A tyrosine on one of the target's strands is the landmark of this site, with a ring that offers a flat nonpolar face and a hydroxyl that can form hydrogen bonds. The target is a putative collagen-binding domain-containing protein from Cohnella ginsengisoli, possibly just one domain of it, and the binder is an 80-residue minibinder. All structures and binding effects here come from computational prediction of the complexes, and none is measured.

Target sequence: MRHLKALIESRPYLSLAPAQELLASNLTGASYRVAARGDGYAYIYCPSGLYVEADGDVIPASSVEASWYDPRTGARTPAGIRDASGKLRYDAPSSGRGCDWVLTLEWTD

Starting binder: GPLSNLYTLFAFFYAVFKNRFEEIREESDSESAAEELEELKREFKEFIREIIEEFAKENGIPPEEAEEFLREFDRLIDNQ

Folding the sequences together gives this model.
């Protein structure tokens, strides 16, 4: 919990709202993705890694910067800057039991 | 609105809590796991209380109403 708490507290989190619309698709069961967004950012929790398919058309900007946050260590791994258009696929650095990740998306108007 | 944001915060952190809960349950013998699971529940309840109290203050939610949300969330946490 410590590292994820630090990630959440690094931004204005009291304005977080549901953001499932950012997901072009989702997975089922224990792999279900939960998405939340604030002003100019979003977090997608991935309980066992795998991937996220984001809907770039939902993002209110021309481009989006992505990174993978490791809640086990607090490490961030860049996942690139892309045009915020169409389906954007992001593959987690690792997958399986014990491999949870948070995809972070950031944008500016 | 403000109530939607509150449930969003809880749902996001509840997903993380539940994933950690299952990892502990599968990892340890029954005695060690039970102690770790109760500690995880306590830590998560404290964390959620901090967030909800701050949210209620900032959004003018009466303390009585905030306690109702906390009781509901405690129930969900305890019913793992």
């Amino acid at each position: 919990m410590r590292h994820l708490k630090a990630l959440i507290e690094s931004r204005p989190y009291l304005s977080l709202a549901p953001a499932q619309e950012l997901l072009a698709s989702n997975l089922t069961g224990a792999s279900y993705r939960v998405a939340a967004r604030g002003d100019g950012y979003a977090y997608i929790y991935c309980p066992s890694g795998l991937y996220v398919e984001a809907d770039g058309d939902v993002i209110p900007a021309s481009s989006v910067e992505a990174s993978w946050y490791d809640p086990r260590t607090g490490a961030r791994t860049p996942a690139g800057i892309r045009d915020a258009s169409g389906k954007l696929r992001y593959d987690a650095p690792s997958s399986g039991r014990g491999c949870d990740w948070v995809l972070t998306l950031e944008w500016t108007d | 609105g403000p109530l939607s944001n509150l449930y969003t915060l809880f749902a996001f952190f509840y997903a993380v809590f539940k994933n950690r809960f299952e990892e502990i349950r599968e990892e340890s013998d029954s005695e060690s796991a039970a102690e770790e699971l109760e500690e995880l529940k306590r830590e998560f309840k404290e964390f959620i209380r901090e967030i909800i109290e701050e949210f209620a203050k900032e959004n003018g939610i009466p303390p009585e109403e905030a306690e109702e949300f906390l009781r509901e969330f405690d129930r969900l946490i305890d019913n793992q």

That tyrosine is Y45. The binder's first helix lies across it with F12, A15, V16 and N19, reaching the target's L16–P18 loop at one end and its R97 and D100 at the other. The second helix runs past target residues M1, K5, Y13 and L14. Each mutant is compared with the template, the best design so far, which is initially the starting binder.

## Mutant 1: I51W

I51W, in the binder's second helix, is predicted to be tolerated. The isoleucine rests against the target's Y13, whereas the much larger tryptophan finds no consistent partner. The first helix gains some contacts and loses others, including the salt bridge from R20 to the target's D100. The extra bulk seems to reshuffle the interface without improving it, and the template stays.

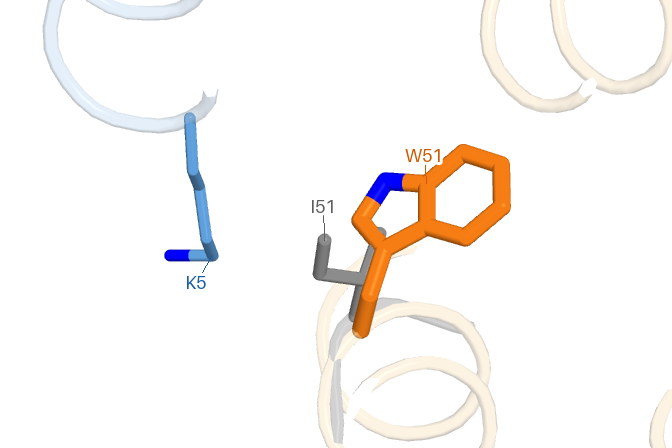
I51W near the target's K5, with the old binder laid onto the new pose, the old side chain in gray, the new one in orange and target residues in blue. Throughout, dashed lines are the polar contacts of just the one model drawn; the description keeps to bonds found in a majority of the models.

## Mutant 2: F55M

With F55M, predicted binding is essentially unchanged. Phenylalanine and methionine both lie against the target's L14, so a flexible nonpolar chain can apparently cover this leucine about as well as a ring. The template keeps F55.

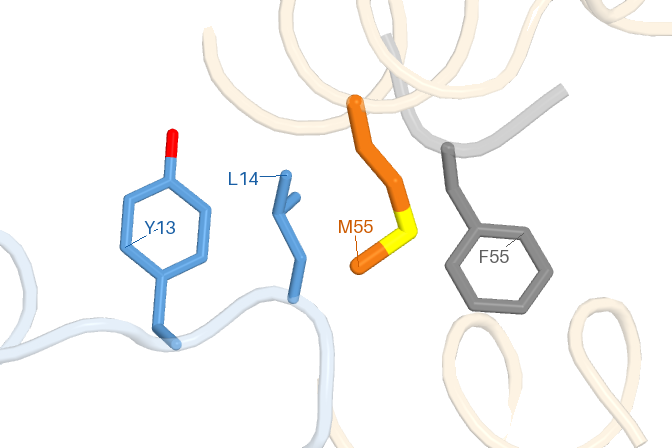
F55M with target residues Y13 and L14.

## Mutant 3: S32E

S32E is also predicted to be tolerated. This second-helix position makes no lasting contact with the target as either serine or glutamate, so the new charge presumably meets only solvent. The mutation is not kept.

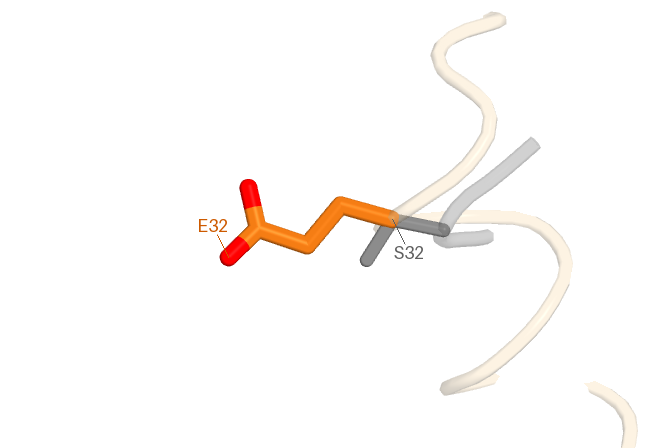
S32E, with no target residue close enough to be drawn.

## Mutant 4: F17I and N19E

Together, F17I and N19E in the first helix are predicted to be severely damaging, and the binder can no longer be placed reliably on the target. In the template, F17 only grazes the target's M1. N19 is far more involved, fitting against the target's Y45 and P47 and hydrogen-bonding to Y45 and to the P47 backbone. Glutamate is longer, charged and unable to donate a hydrogen bond, which makes N19E the likelier culprit, although the pair does not separate the two effects. Both are dropped.

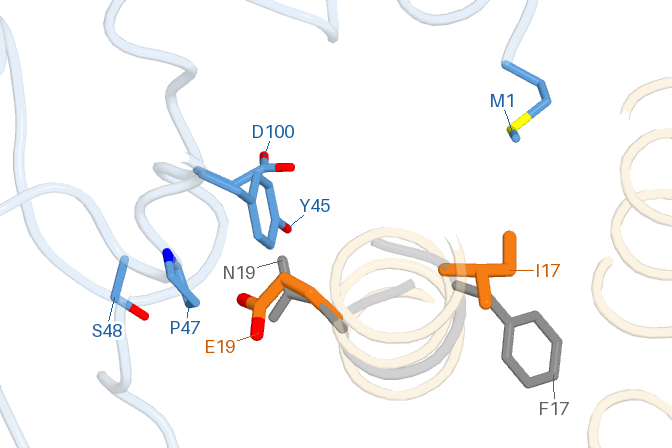
F17I and N19E with the target's M1, Y45, P47 and D100.

## Mutant 5: F17H

F17H makes no appreciable difference to predicted binding. The phenylalanine's glancing contact with the target's M1 disappears, seemingly at no cost. Histidine is not isoleucine, but this tolerance adds to the suspicion that position 19 is the sensitive one in the previous pair. The template is unchanged.

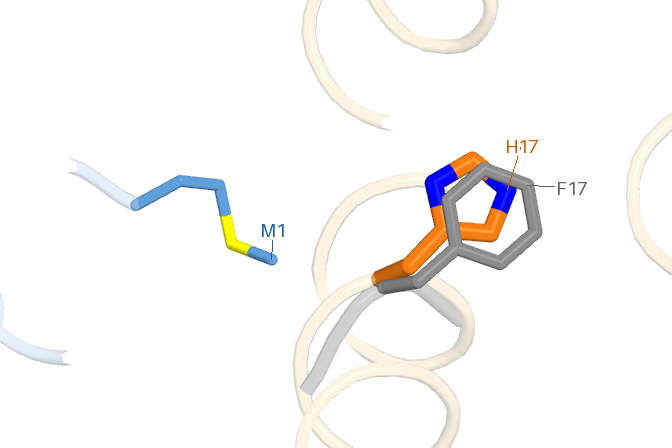
F17H beside the target's M1.

## Mutant 6: E50D

The model treats E50D as neutral. In the second helix, the glutamate just brushes the target's K5, and the shorter aspartate settles against it more fully. Both put a negative charge near the lysine, which may be why there is little to choose between them. E50 stays.

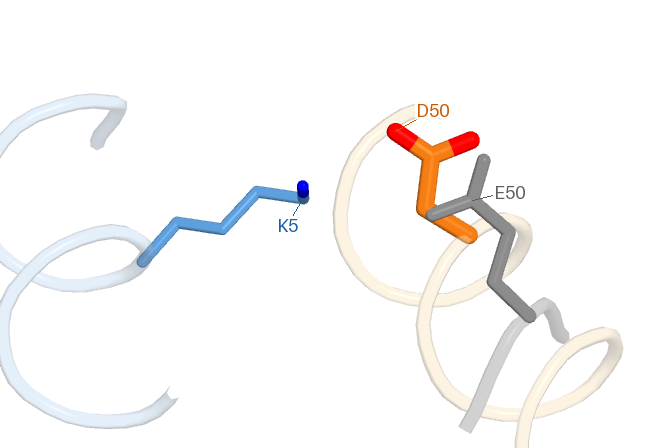
E50D beside the target's K5.

## Mutant 7: A11G and F12H

A11G with F12H is predicted to weaken binding drastically, leaving no trustworthy model of the complex. The binder's A11 has no regular contact with the target, but its F12 lies against target residues Y43 and Y45. Histidine would bring a smaller, polar ring to that aromatic surface, while glycine could loosen the first helix right beside it. Either or both may be responsible, and neither is kept.

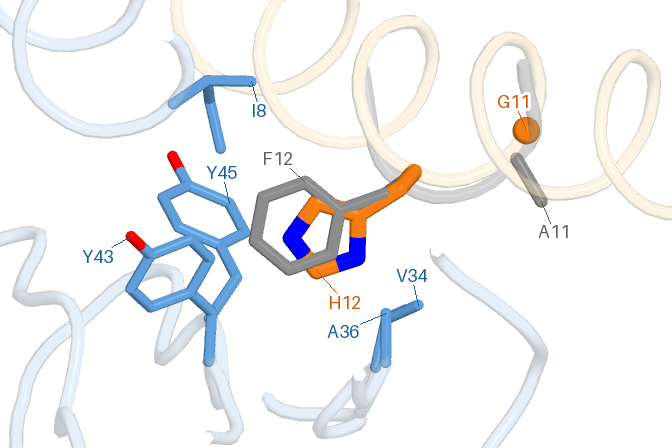
A11G and F12H with the target's I8, V34, A36, Y43 and Y45.

## Mutant 8: N5E

N5E, near the start of the first helix, is predicted to weaken binding. The asparagine sits against the target's L16, whereas the glutamate shifts to L14. At the far end of the helix, the binder's E23 and E26 lose contacts with the target's R97. A short neutral amide may suit this leucine-bearing loop better than a longer, charged side chain. The template retains N5.

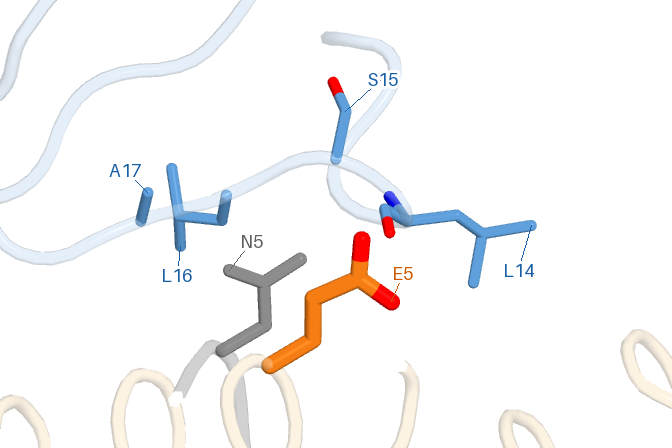
N5E with the target loop from L14 to A17.

## Mutant 9: L9Q

Predicted binding holds steady with L9Q. The leucine touches the target's Y13 and L16, and the glutamine keeps only L16. Further along the first helix, F12 gains contacts with the target's A36, I44 and V102, which may offset the loss. With no net benefit, L9 remains.

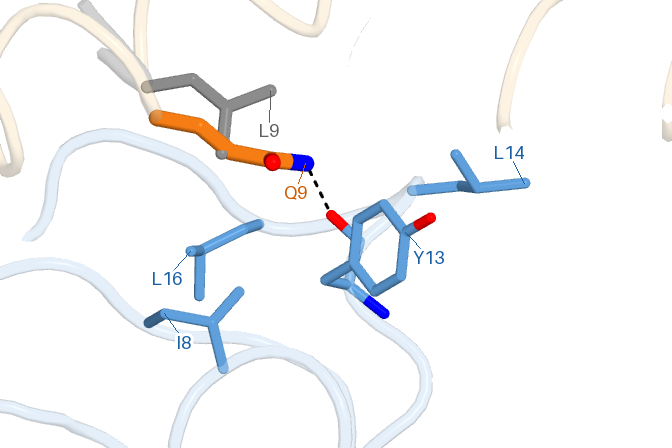
L9Q among target residues I8, Y13, L14 and L16.

## Mutant 10: F13K and A15E

The combination of F13K and A15E is predicted to be highly damaging, and the binder's position becomes uncertain. In the template's first helix, F13 covers the target's L4 and I8, and A15 sits against its Y45. Both mutations put a charge against a largely nonpolar surface, where shedding water is likely to be costly. Their shares of the damage cannot be separated, and both are discarded.

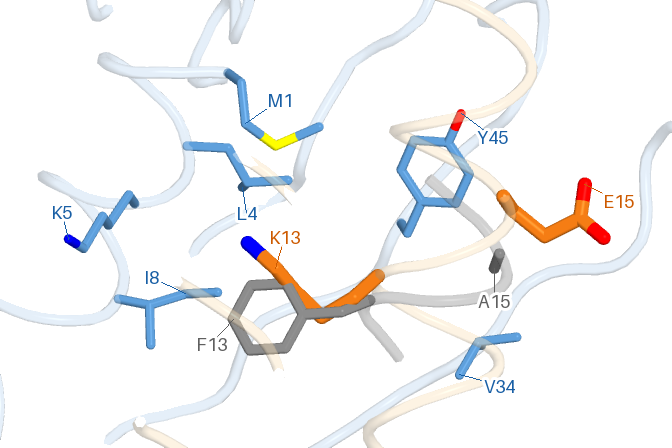
F13K and A15E with the target's L4, I8, V34 and Y45.

## Mutant 11: N59R

N59R is predicted to strengthen binding. The asparagine in the second helix has no stable contact with the target, but the longer arginine reaches the backbone of the target's L14 and hydrogen-bonds to it. The binder's N5 also gains a hydrogen bond to the backbone of the target's L16, and its T8 comes to rest against that leucine. The benefit plausibly comes from holding this loop with both helices at once. This mutant becomes the template.

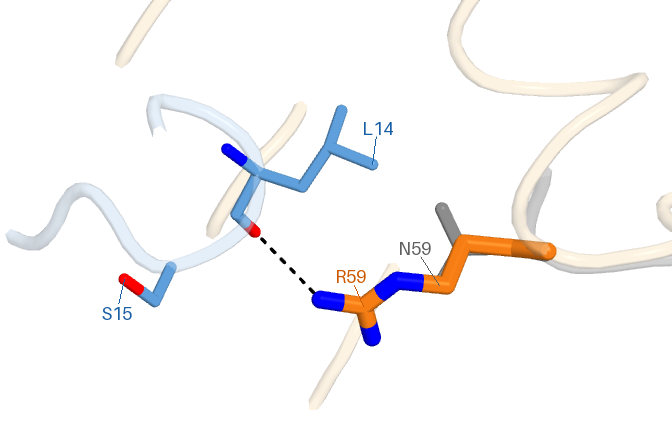
N59R with the target's L14 and S15, the old binder laid onto the new pose.

## Mutant 12: R20N and E43Q

R20N paired with E43Q is predicted to be damaging. In the first helix, R20 forms a salt bridge with the target's D100, whereas the short, neutral asparagine only skims D100 and Y45. In the second helix, E43 lies against the target's M1 and the glutamine does not, and the binder's V16 loses M1 too. The broken salt bridge is a tempting explanation, but I51W loses it without a net penalty, so the looser hold on M1 may matter as well. Neither mutation is adopted.

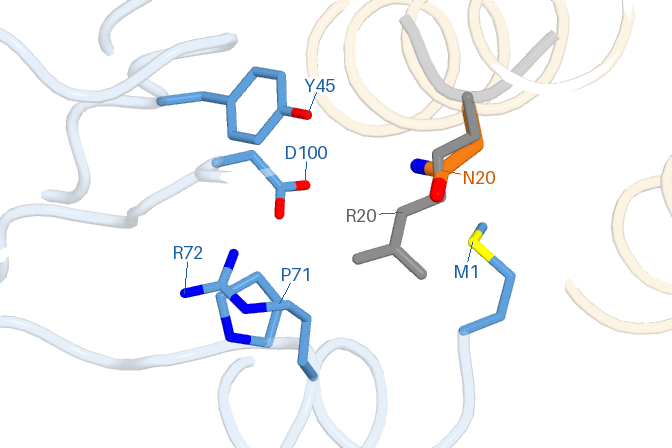
R20N with the target's M1, Y45, P71, R72 and D100.

## Mutant 13: E22I

For E22I, the prediction is weaker binding. Neither side chain makes a persistent contact with the target from this first-helix position, and the only loss is a distant hydrogen bond between the binder's E54 and the target's Y13. The contacts do not really explain the result, though an exposed, β-branched hydrophobic residue may suit the helix poorly. E22 stays.

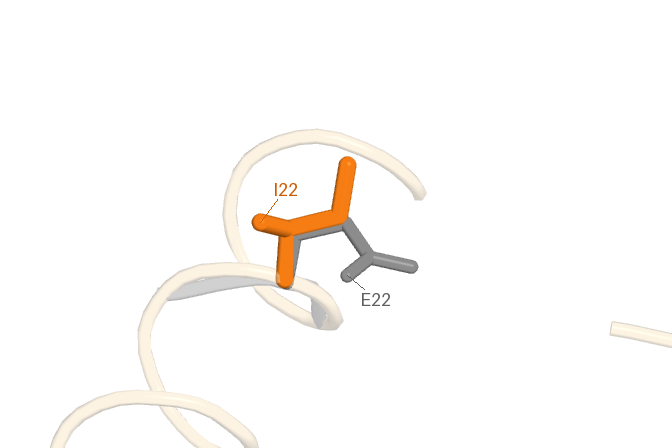
E22I, with no target residue near enough to be shown.

## Mutant 14: E23H

E23H is predicted to be tolerated. Late in the first helix, the glutamate hydrogen-bonds to the backbone of the target's G98, while the histidine makes only light contact with R97 and G98. That bond appears dispensable, though a new contact between the binder's F12 and the target's V34 may compensate. The template stands.

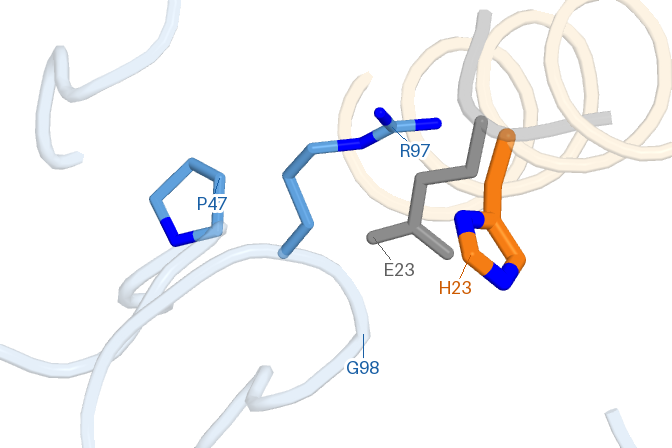
E23H with target residues P47, R97 and G98.

## Mutant 15: E22R and E58Y

E22R and E58Y together leave predicted binding about where it is. The arginine reaches the target's A30, a new contact, and in the second helix the tyrosine lies against the target's L14 as the glutamate does. The bond from the binder's E54 to the target's Y13 is lost again, this time without a net cost, so it is a poor explanation for E22I. The pair is not carried forward.

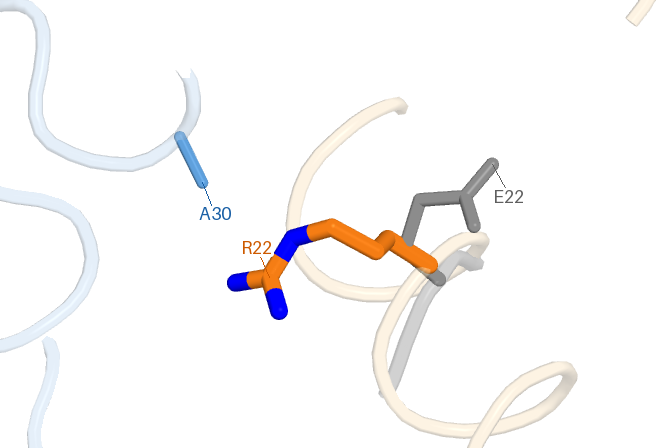
E22R beside the target's A30.

## Mutant 16: F47E

F47E is predicted to be strongly advantageous. From the second helix, the phenylalanine touches only the target's K5, while the glutamate lies against M1, R2 and K5. This start of the target chain is positively charged, so an acidic side chain probably complements it better than a ring, even though no salt bridge is evident.

The effects spread further. The binder's F12 gains contacts with the target's L4, I8 and V34. Its E54 loses the hydrogen bond to the target's Y13 but also escapes the like charge of the target's E9. A better-seated binder may therefore be part of the gain. The mutant, carrying N59R and F47E, is the new template.

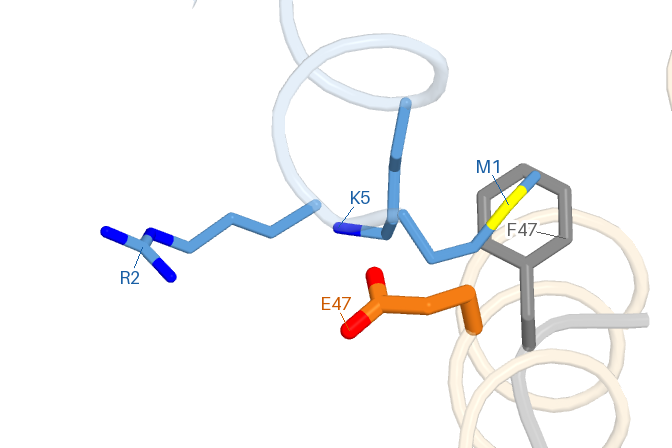
F47E with the target's M1, R2 and K5.

## Mutant 17: E27L

E27L has little effect on predicted binding. The glutamate, at the end of the first helix, forms a salt bridge with the target's R97, and the leucine loses touch with the target. The backbone hydrogen bond from the binder's E23 to R97 goes too. Such bonds at the rim of an interface compete with water, which may be why they count for little. The template keeps E27.

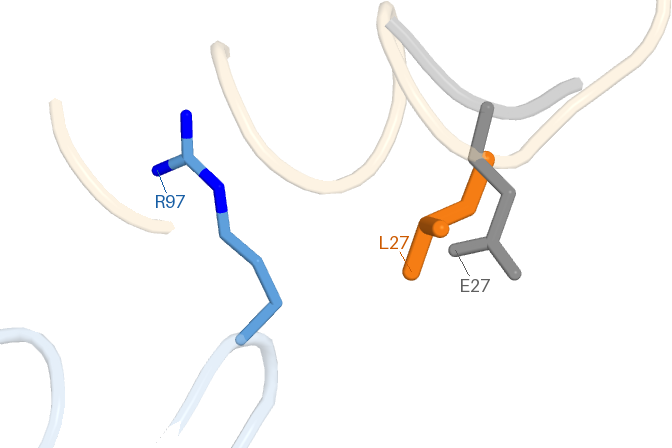
E27L near the target's R97.

## Mutant 18: E23N and F44T

E23N combined with F44T is predicted to be advantageous. The binder's E23 hydrogen-bonds through its own backbone to the target's R97 and also bonds to the G98 backbone, whereas the asparagine simply rests against R97. In the second helix, threonine keeps the phenylalanine's contact with the target's M1, and the binder's L40 now reaches M1 as well, perhaps because the smaller side chain leaves room. The gain comes despite the loss of the salt bridge from the binder's E27 to R97 and of the contact between its F12 and the target's I8. Neither mutation can be credited alone, and both are kept.

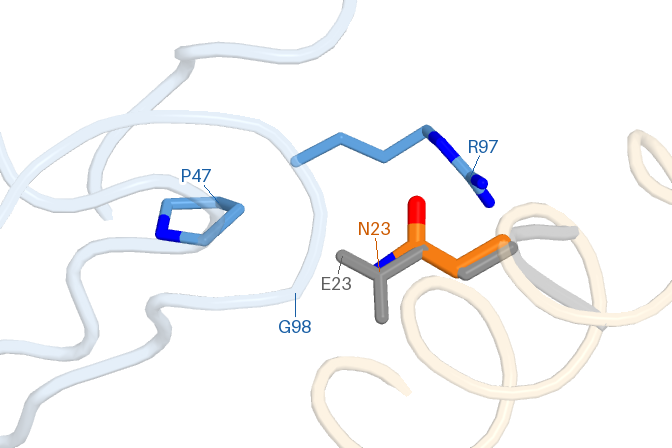
E23N with the target's P47, R97 and G98.

## What the target wants

The best design overall is that last mutant, with E23N, F44T, F47E and N59R. It is predicted to bind much more strongly than the starting binder, and its interface is modelled with confidence.

Final binder: GPLSNLYTLFAFFYAVFKNRFENIREESDSESAAEELEELKRETKEEIREIIEEFAKERGIPPEEAEEFLREFDRLIDNQ

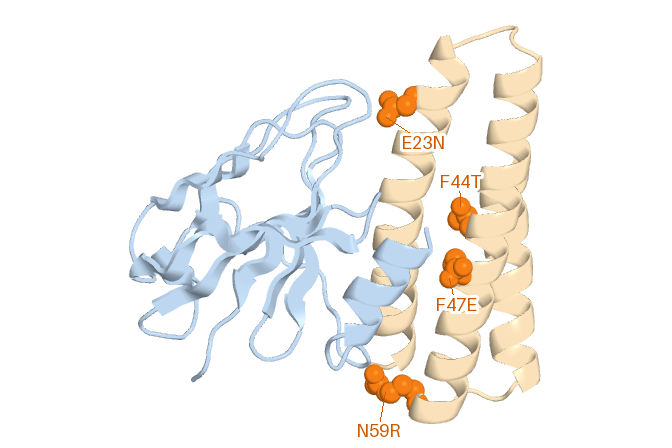
The final complex, with the target in pale blue, the binder in pale orange and the side chains that differ from the start as orange spheres.

The predictions favor a nonpolar center on the first helix. The binder's F12 covers the target's L4, V34, A36, Y43 and Y45, while F13 and V16 extend that cover over the target's first helix. Beside them, a neutral amide at binder position 19 hydrogen-bonds to the target's Y45 and the backbone of its P47, and an arginine at 20 pairs with its D100. The evidence for positions 12, 13, 19 and 20 comes from double mutants, so it supports the region more firmly than any single residue.

The clearest gains lie on the second helix. There the predictions favor glutamate at 47, facing the target's basic R2 and K5, and arginine at 59, long enough to reach the backbone of the target's L14. Asparagine is preferred to glutamate at binder position 5, along the same target loop, and threonine at 44, beside the target's M1, is favored in company with asparagine at 23.

Binder positions 9, 17, 27, 32, 50, 51 and 55 each accept the substitution tested alone, and extra bulk at 51 brings no predicted benefit. What the predictions disfavor is charge or polarity introduced into the nonpolar center, an acidic side chain at 5 or, probably, at 19, and isoleucine at the exposed position 22.